Designing a minibinder for a Chlamydomonas cytochrome b5 domain protein

The target is a cytochrome b5 heme-binding domain-containing protein from Chlamydomonas.

Target sequence: MTSPKTFTREEVAKHNTAADCWIVINRNGQRRVFDVSNYLQFHPGGARIILEGAGTDMTQQFYSVRHGAAALRSLDRYFIGLLEQPRGPDGFWGCLSTWFRGR

The site includes the target's N26 to R31 stretch, a helix bearing Q60 and Y63, and the region from P86 to R103, which is rich in aromatic residues. The binder is a helical protein of 84 residues.

Starting binder sequence: SEELRRRLLERPPGIEEFRRILAELIANGELTPEIFRYVLEYMKEEGGEEILDILESIVYDDEVKTDEEMFEALVRALARWLAQ

Computed backbone of the complex, before any changes:
């Protein structure tokens, strides 16, 4: 079993159209990349809300709505890999980045 | 105020009391980076995986931000989560 593919933020950002839509959701400490291009028209909340965040991290938007276990399992079908960890800033925020990495 | 800080840092309060104290600290502008670190540890121990995922996504946002803007974004996200 190989590790999941890793994408850069720049790569994810290129996938920001209705025909080619990737989003990032941080779940359980992993920043997960999803290709939801073939899901947009089936999303119960509508395609617009997803497209507004296409190519970006939509973690807060995702958790702003109560998604049940079935919705989470459905999302997992579109998983394509992980977002690479950025090098954290020095000082306080570097410590915070390290804290999150070890959680 | 100092009383709110003390109540938060005593033996872990229950999750509802913790949320009330935290909301008051935020409303009063009294949530400091030092207290924020304690809040993270509390939420880790209490199984706050959703809010931790939200906060982590903000920390890793590599758009250009000052430390002050980053902290304000973290506090705003925490406040929104508490209001749910």
């Amino acid at each position: 079993m190989t590790s999941p593919k890793t994408f850069t933020r720049e790569e994810v950002a290129k996938h920001n159209t209705a025909a080619d839509c990737w989003i990032v959701i941080n779940r359980n400490g992993q920043r997960r990349v999803f290709d939801v291009s073939n899901y947009l028209q089936f999303h119960p909340g509508g395609a617009r809300i997803i497209l507004e965040g296409a190519g970006t991290d939509m973690t807060q938007q995702f958790y702003s709505v109560r998604h049940g276990a079935a919705a989470l399992r459905s999302l997992d079908r579109y998983f394509i890999g992980l977002l690479e960890q950025p090098r954290g800033p020095d000082g306080f925020w570097g410590c915070l980045s390290t804290w999150f990495r070890g959680r | 105020s100092e009383e709110l800080r003390r109540r938060l840092l005593e033996r872990p309060p229950g999750i509802e009391e913790f949320r009330r104290i935290l909301a008051e600290l935020i409303a009063n502008g009294e949530l400091t980076p030092e207290i924020f670190r304690y809040v993270l540890e509390y939420m880790k121990e209490e199984g706050g995986e959703e809010i931790l995922d939200i906060l982590e996504s903000i920390v890793y946002d590599d758009e250009v931000k000052t430390d002050e803007e980053m902290f304000e974004a973290l506090v705003r996200a925490l406040a929104r989560w508490l209001a749910q």

All structures and binding effects here are computed, not measured, and may be mistaken. Every mutation is in the binder, and each candidate is made from and compared with the parent, the best design so far.

Candidate 1. Do L52E and D67V together favour binding or disfavour it? Result: They are predicted to disfavour it. In the parent, binder L52 rests against target W99, F100 and R103, while binder D67 hydrogen-bonds to target W93. Glutamate brings charge to a largely oily patch, and valine has no polar side chain. Either could be costly, but the candidate yields no reliable placement to examine. The parent stays.

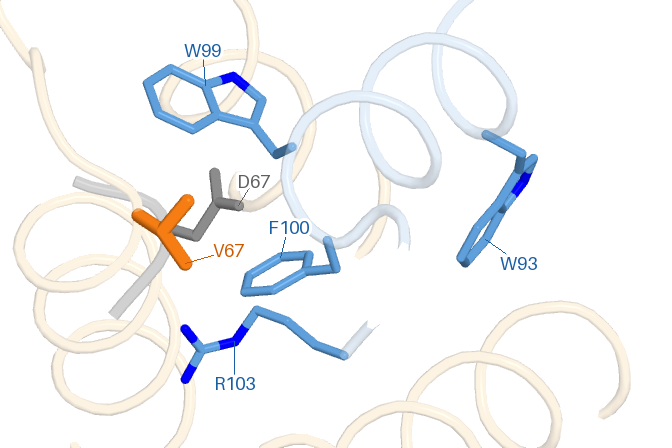
D67V is shown with target W93, W99, F100 and R103, with the old side chain gray, the new one orange and target residues blue. Here and below, any dashes link polar atoms that lie close in one sampled model; some don't hold up in repeat predictions, and the text doesn't count them.

Candidate 2. Determine whether binding rises after D62W. Result: No, predicted binding stays about flat. Binder D62, in a loop, forms a salt bridge with target R9, whereas tryptophan only grazes target W93. Binder D61 takes over the bridge and binder Y60 gains a hydrogen bond to target Q85, which may offset the loss. The mutation is not kept.

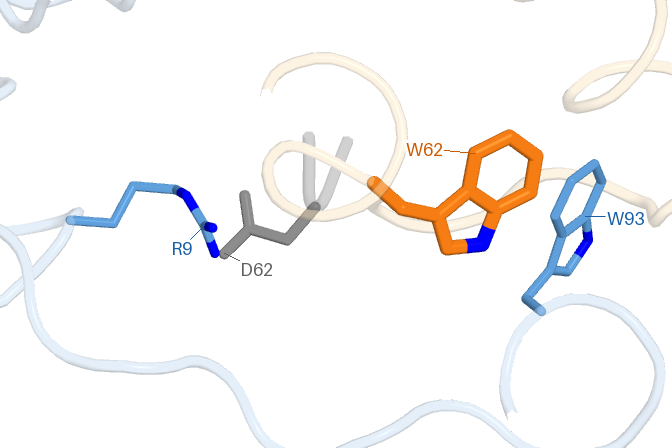
D62W is shown with target R9 and W93.

Candidate 3. Does the E49T variant bind less or more avidly than the parent? Result: More avidly, by prediction. Binder E49, in helix 4, only brushes target N28 and R103, while threonine settles against N28. A short, neutral side chain may fit this polar loop better, even though binder P33 and F36 lose contact with target F92 and L96, respectively. E49T is carried forward.

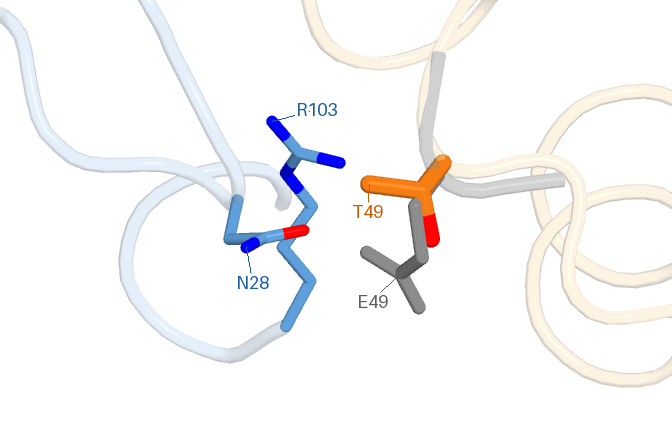
E49T is shown with target N28 and R103.

Candidate 4. Do L40P and D53G favour binding or disfavour it? Result: They strongly disfavour it in the model. Binder L40 lies against target W99. Binder D53 hydrogen-bonds to target N26, Y63 and the backbone of N28 and G29, and forms a salt bridge with R103. Glycine removes the carboxylate at the centre of this network, and proline probably disrupts helix 3. No dependable complex emerges, and the two effects cannot be separated. Both are discarded.

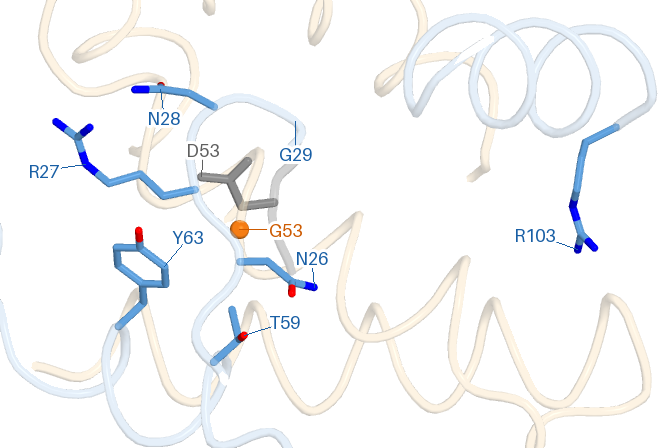
D53G is shown with target N26, R27, N28, G29, Y63 and R103.

Candidate 5. Determine whether binding rises after E56R. Result: No, it is predicted to fall. Binder E56, in helix 4, hydrogen-bonds to target N26, touches F100 and pairs with R103. Arginine would put a positive charge beside that target arginine, so repulsion is a likely cause, although the new arrangement is too uncertain to confirm it. E56 stays.

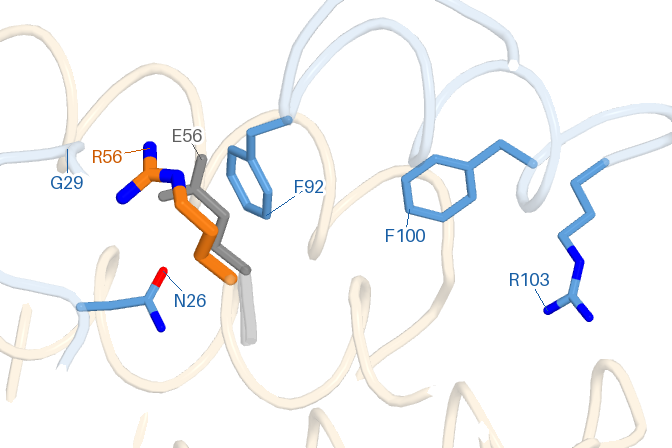
E56R is shown with target N26, F100 and R103.

Candidate 6. Does the variant with F36M and F71A bind less or more avidly than the parent? Result: Much more avidly, the model predicts. Binder F36 in helix 3 and F71 in helix 5 only skim target L96 and F92, respectively. Afterwards, binder M36 nestles against target W93 and L96, and binder A71 and P33 also meet W93. Trading two rigid rings for a flexible chain and a methyl group may make room for the target's tryptophan, outweighing some lost packing on target F100 and R31. Credit belongs to the pair, and both are kept.

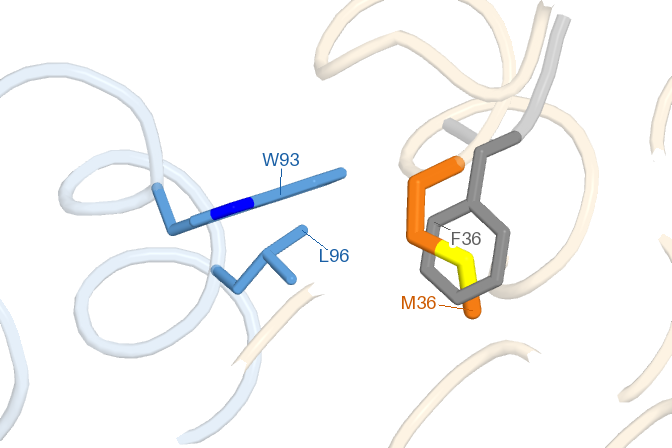
F36M is shown with target W93 and L96.

Candidate 7. Does L52F favour binding or disfavour it? Result: It is predicted to disfavour it strongly. Binder L52 sits against target W99, and with phenylalanine the binder finds no trustworthy position. Hydrophobicity alone is evidently not enough. Together with candidate 1, this suggests that leucine's size and shape suit the space. L52 stays.

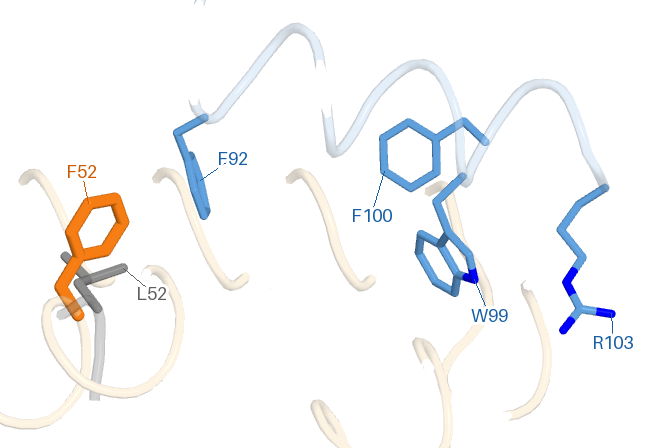
L52F is shown with target F92, W99, F100 and R103.

Candidate 8. Determine whether binding rises after I15E and R37E. Result: No, predicted binding falls sharply. Binder position 15, in helix 2, has no lasting target contact with either residue. Binder R37 touches target C95, and glutamate does not. Elsewhere, binder D53, E56 and V59 lose interactions with target Y63, N26 and L96, respectively, while binder S57 and I58 gain others. The harm may be indirect, through a less well seated helix 4. Neither mutation is kept.

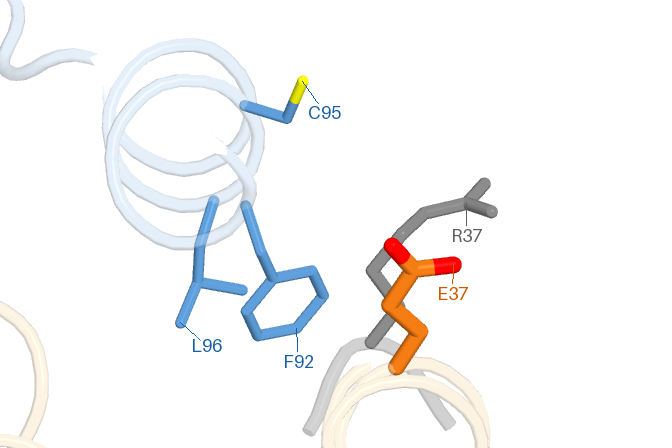
R37E is shown with target F92, C95 and L96.

Candidate 9. Does the variant with L31V and E41V bind less or more avidly than the parent? Result: Far less avidly, by prediction. Binder position 31, in a loop, grazes target W93 before and after. Binder E41 hydrogen-bonds to target W99, which valine scarcely reaches, and the bond from binder R80 to target Q60 also disappears. These losses may matter, but shortening L31 could contribute too. The parent stays.

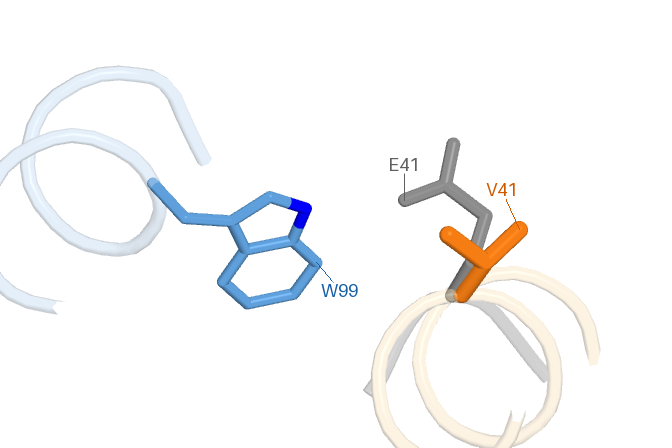
E41V is shown with target W99.

Candidate 10. Do I58T and D67H favour binding or disfavour it? Result: They heavily disfavour predicted binding. Binder I58 has only a glancing contact with target Q60, while binder D67 lies against target F92 and W93 and makes a backbone hydrogen bond with W93. Histidine might crowd those rings, or threonine might weaken helix 4. Without a credible model of the complex, the cause remains open. Both are dropped.

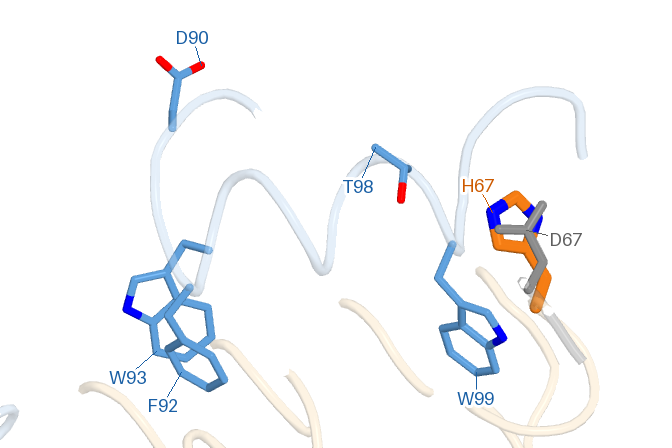
D67H is shown with target D90, F92, W93, T98 and W99.

Candidate 11. Determine whether binding rises after L31Q. Result: No, it drops steeply in the model. Glutamine loses leucine's faint contact with target W93, and the binder shifts on the target. Binder P33 leaves target F92 and W93, and binder M36 leaves L96, although new contacts form elsewhere. L31 may help hold the start of helix 3 in place, a role that could also bear on candidate 9. L31 stays.

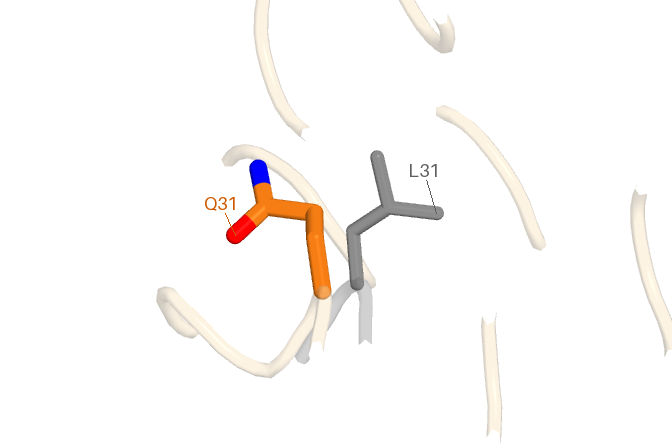
L31Q is shown with the old binder laid onto the new pose and no target residue near enough to draw.

Candidate 12. Does the variant with M43L and K44R bind less or more avidly than the parent? Result: More avidly, according to the prediction. Both positions lie in helix 3. Binder position 43 stays clear of the target, while lysine and arginine at 44 both lean on target W99. Arginine's flat, charged tip may suit the indole ring better, or leucine may steady the binder. Binder T49 regains target N28, and binder R37 loses C95. Both mutations are carried forward, with their separate effects unknown.

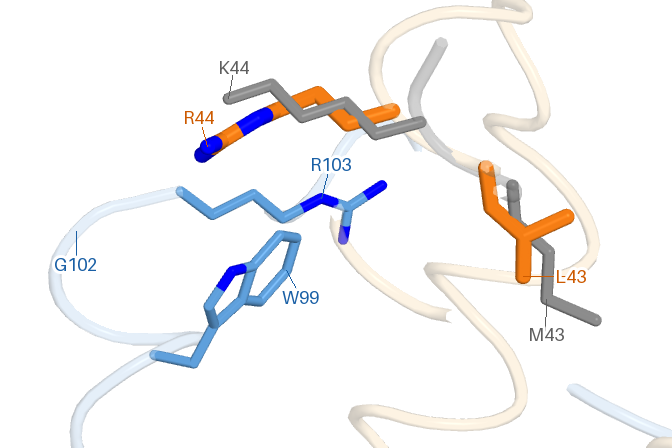
K44R and M43L are shown with target W99, G102 and R103.

Candidate 13. Do R37E and K65E favour binding or disfavour it? Result: They are predicted to disfavour it greatly. Binder R37 now only brushes target L96 and W99, and glutamate there meets F92. Binder K65, in a loop, has no regular target partner, and its replacement just grazes target P89. Both mutations reverse a positive charge, but these contacts do not explain the drop. Neither is kept.

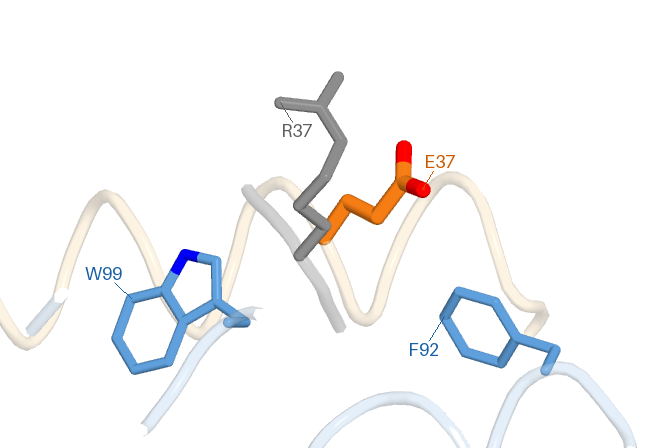
R37E is shown with target F92 and W99.

Candidate 14. Determine whether binding rises after I15E alone. Result: No, computed binding is about level. Binder position 15 remains away from the target. Binder E56 gains a salt bridge with target R31, while the contact of binder M36 with target W93 and the hydrogen bond from binder E41 to target W99 vanish. These changes may balance. The parent stays.

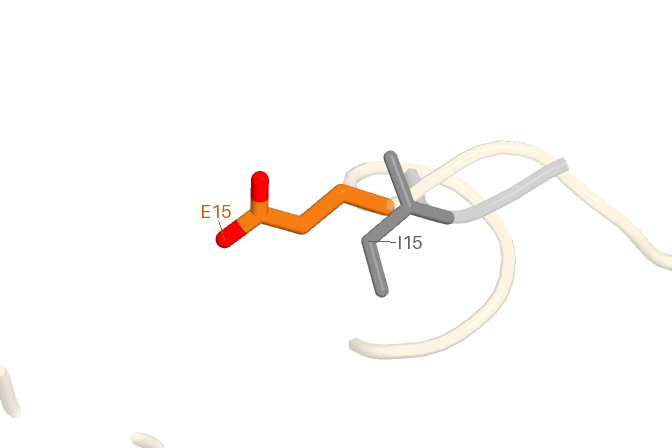
I15E is shown with no target residue near enough to draw.

Candidate 15. Does the variant with I15E and R37E bind less or more avidly than the current parent? Result: About equally avidly, by prediction. Binder E15 has no steady contact, binder E37 rests on target C95, and binder E56 again pairs with target R31. The same mutations were very costly in candidate 8, before M43L and K44R, so their effect may depend on the surrounding sequence or reflect uncertainty in the prediction. They are not kept.

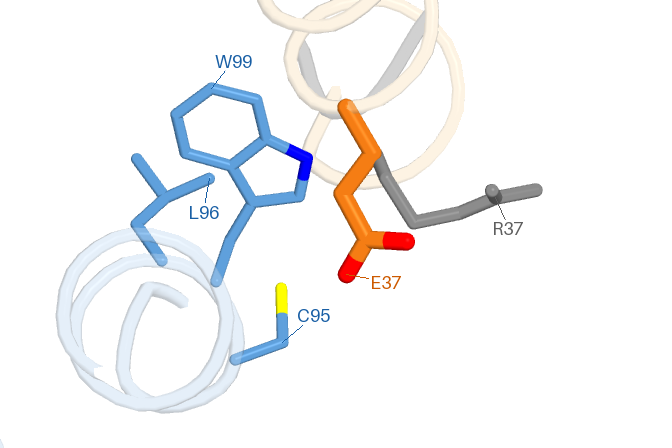
R37E is shown with target C95, L96 and W99.

Candidate 16. Does K65E alone favour binding or disfavour it? Result: It strongly disfavours predicted binding. Neither residue has a lasting target contact, so direct contacts offer no explanation. Another negative charge near binder D61, D62 and D67 might unsettle the loop. K65E could by itself account for candidate 13, and K65 stays.

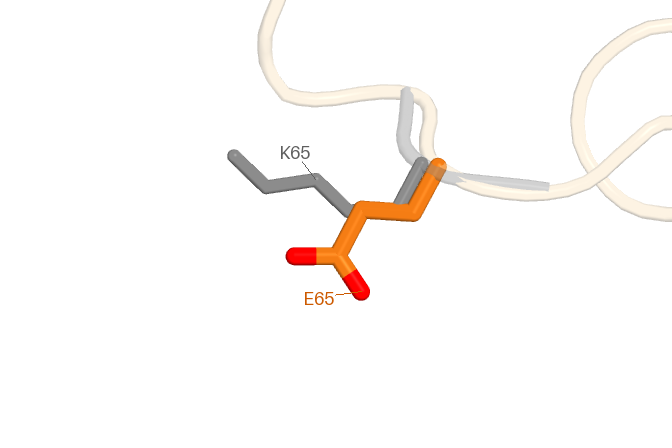
K65E is shown with no target residue near enough to draw.

The best design is candidate 12, which carries F36M, M43L, K44R, E49T and F71A. It is predicted to bind far better than the starting design, and its interface is modelled with confidence.

Final binder sequence: SEELRRRLLERPPGIEEFRRILAELIANGELTPEIMRYVLEYLREEGGTEILDILESIVYDDEVKTDEEMAEALVRALARWLAQ

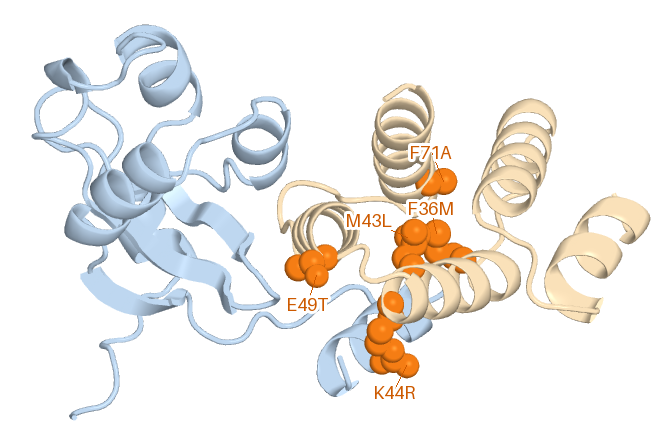
The final complex is shown with the target pale blue, the binder pale orange and side chains that differ from the start as orange spheres.

For this target, the predictions favour a roomy, mostly nonpolar surface around its W93 and L96, supplied by binder P33, M36, M70, A71 and L74, with D67 alongside. Target W99 is covered by binder L40, E41, R44 and L52, with leucine preferred to phenylalanine at 52. Binder V59 and Y60 add packing around target S97, though neither was varied.

On the polar side, the predictions favour acidic binder residues at 53 and 56, facing target N26 and R103, and a small threonine at 49 beside target N28. Binder D62's salt bridge to target R9 appears replaceable. They argue against arginine at binder position 56, glutamine at 31 and glutamate at 65, even though the last two positions have little or no target contact. Changes at binder positions 40, 41, 53, 58 and 67 also call for caution, although each was tested only as part of a pair.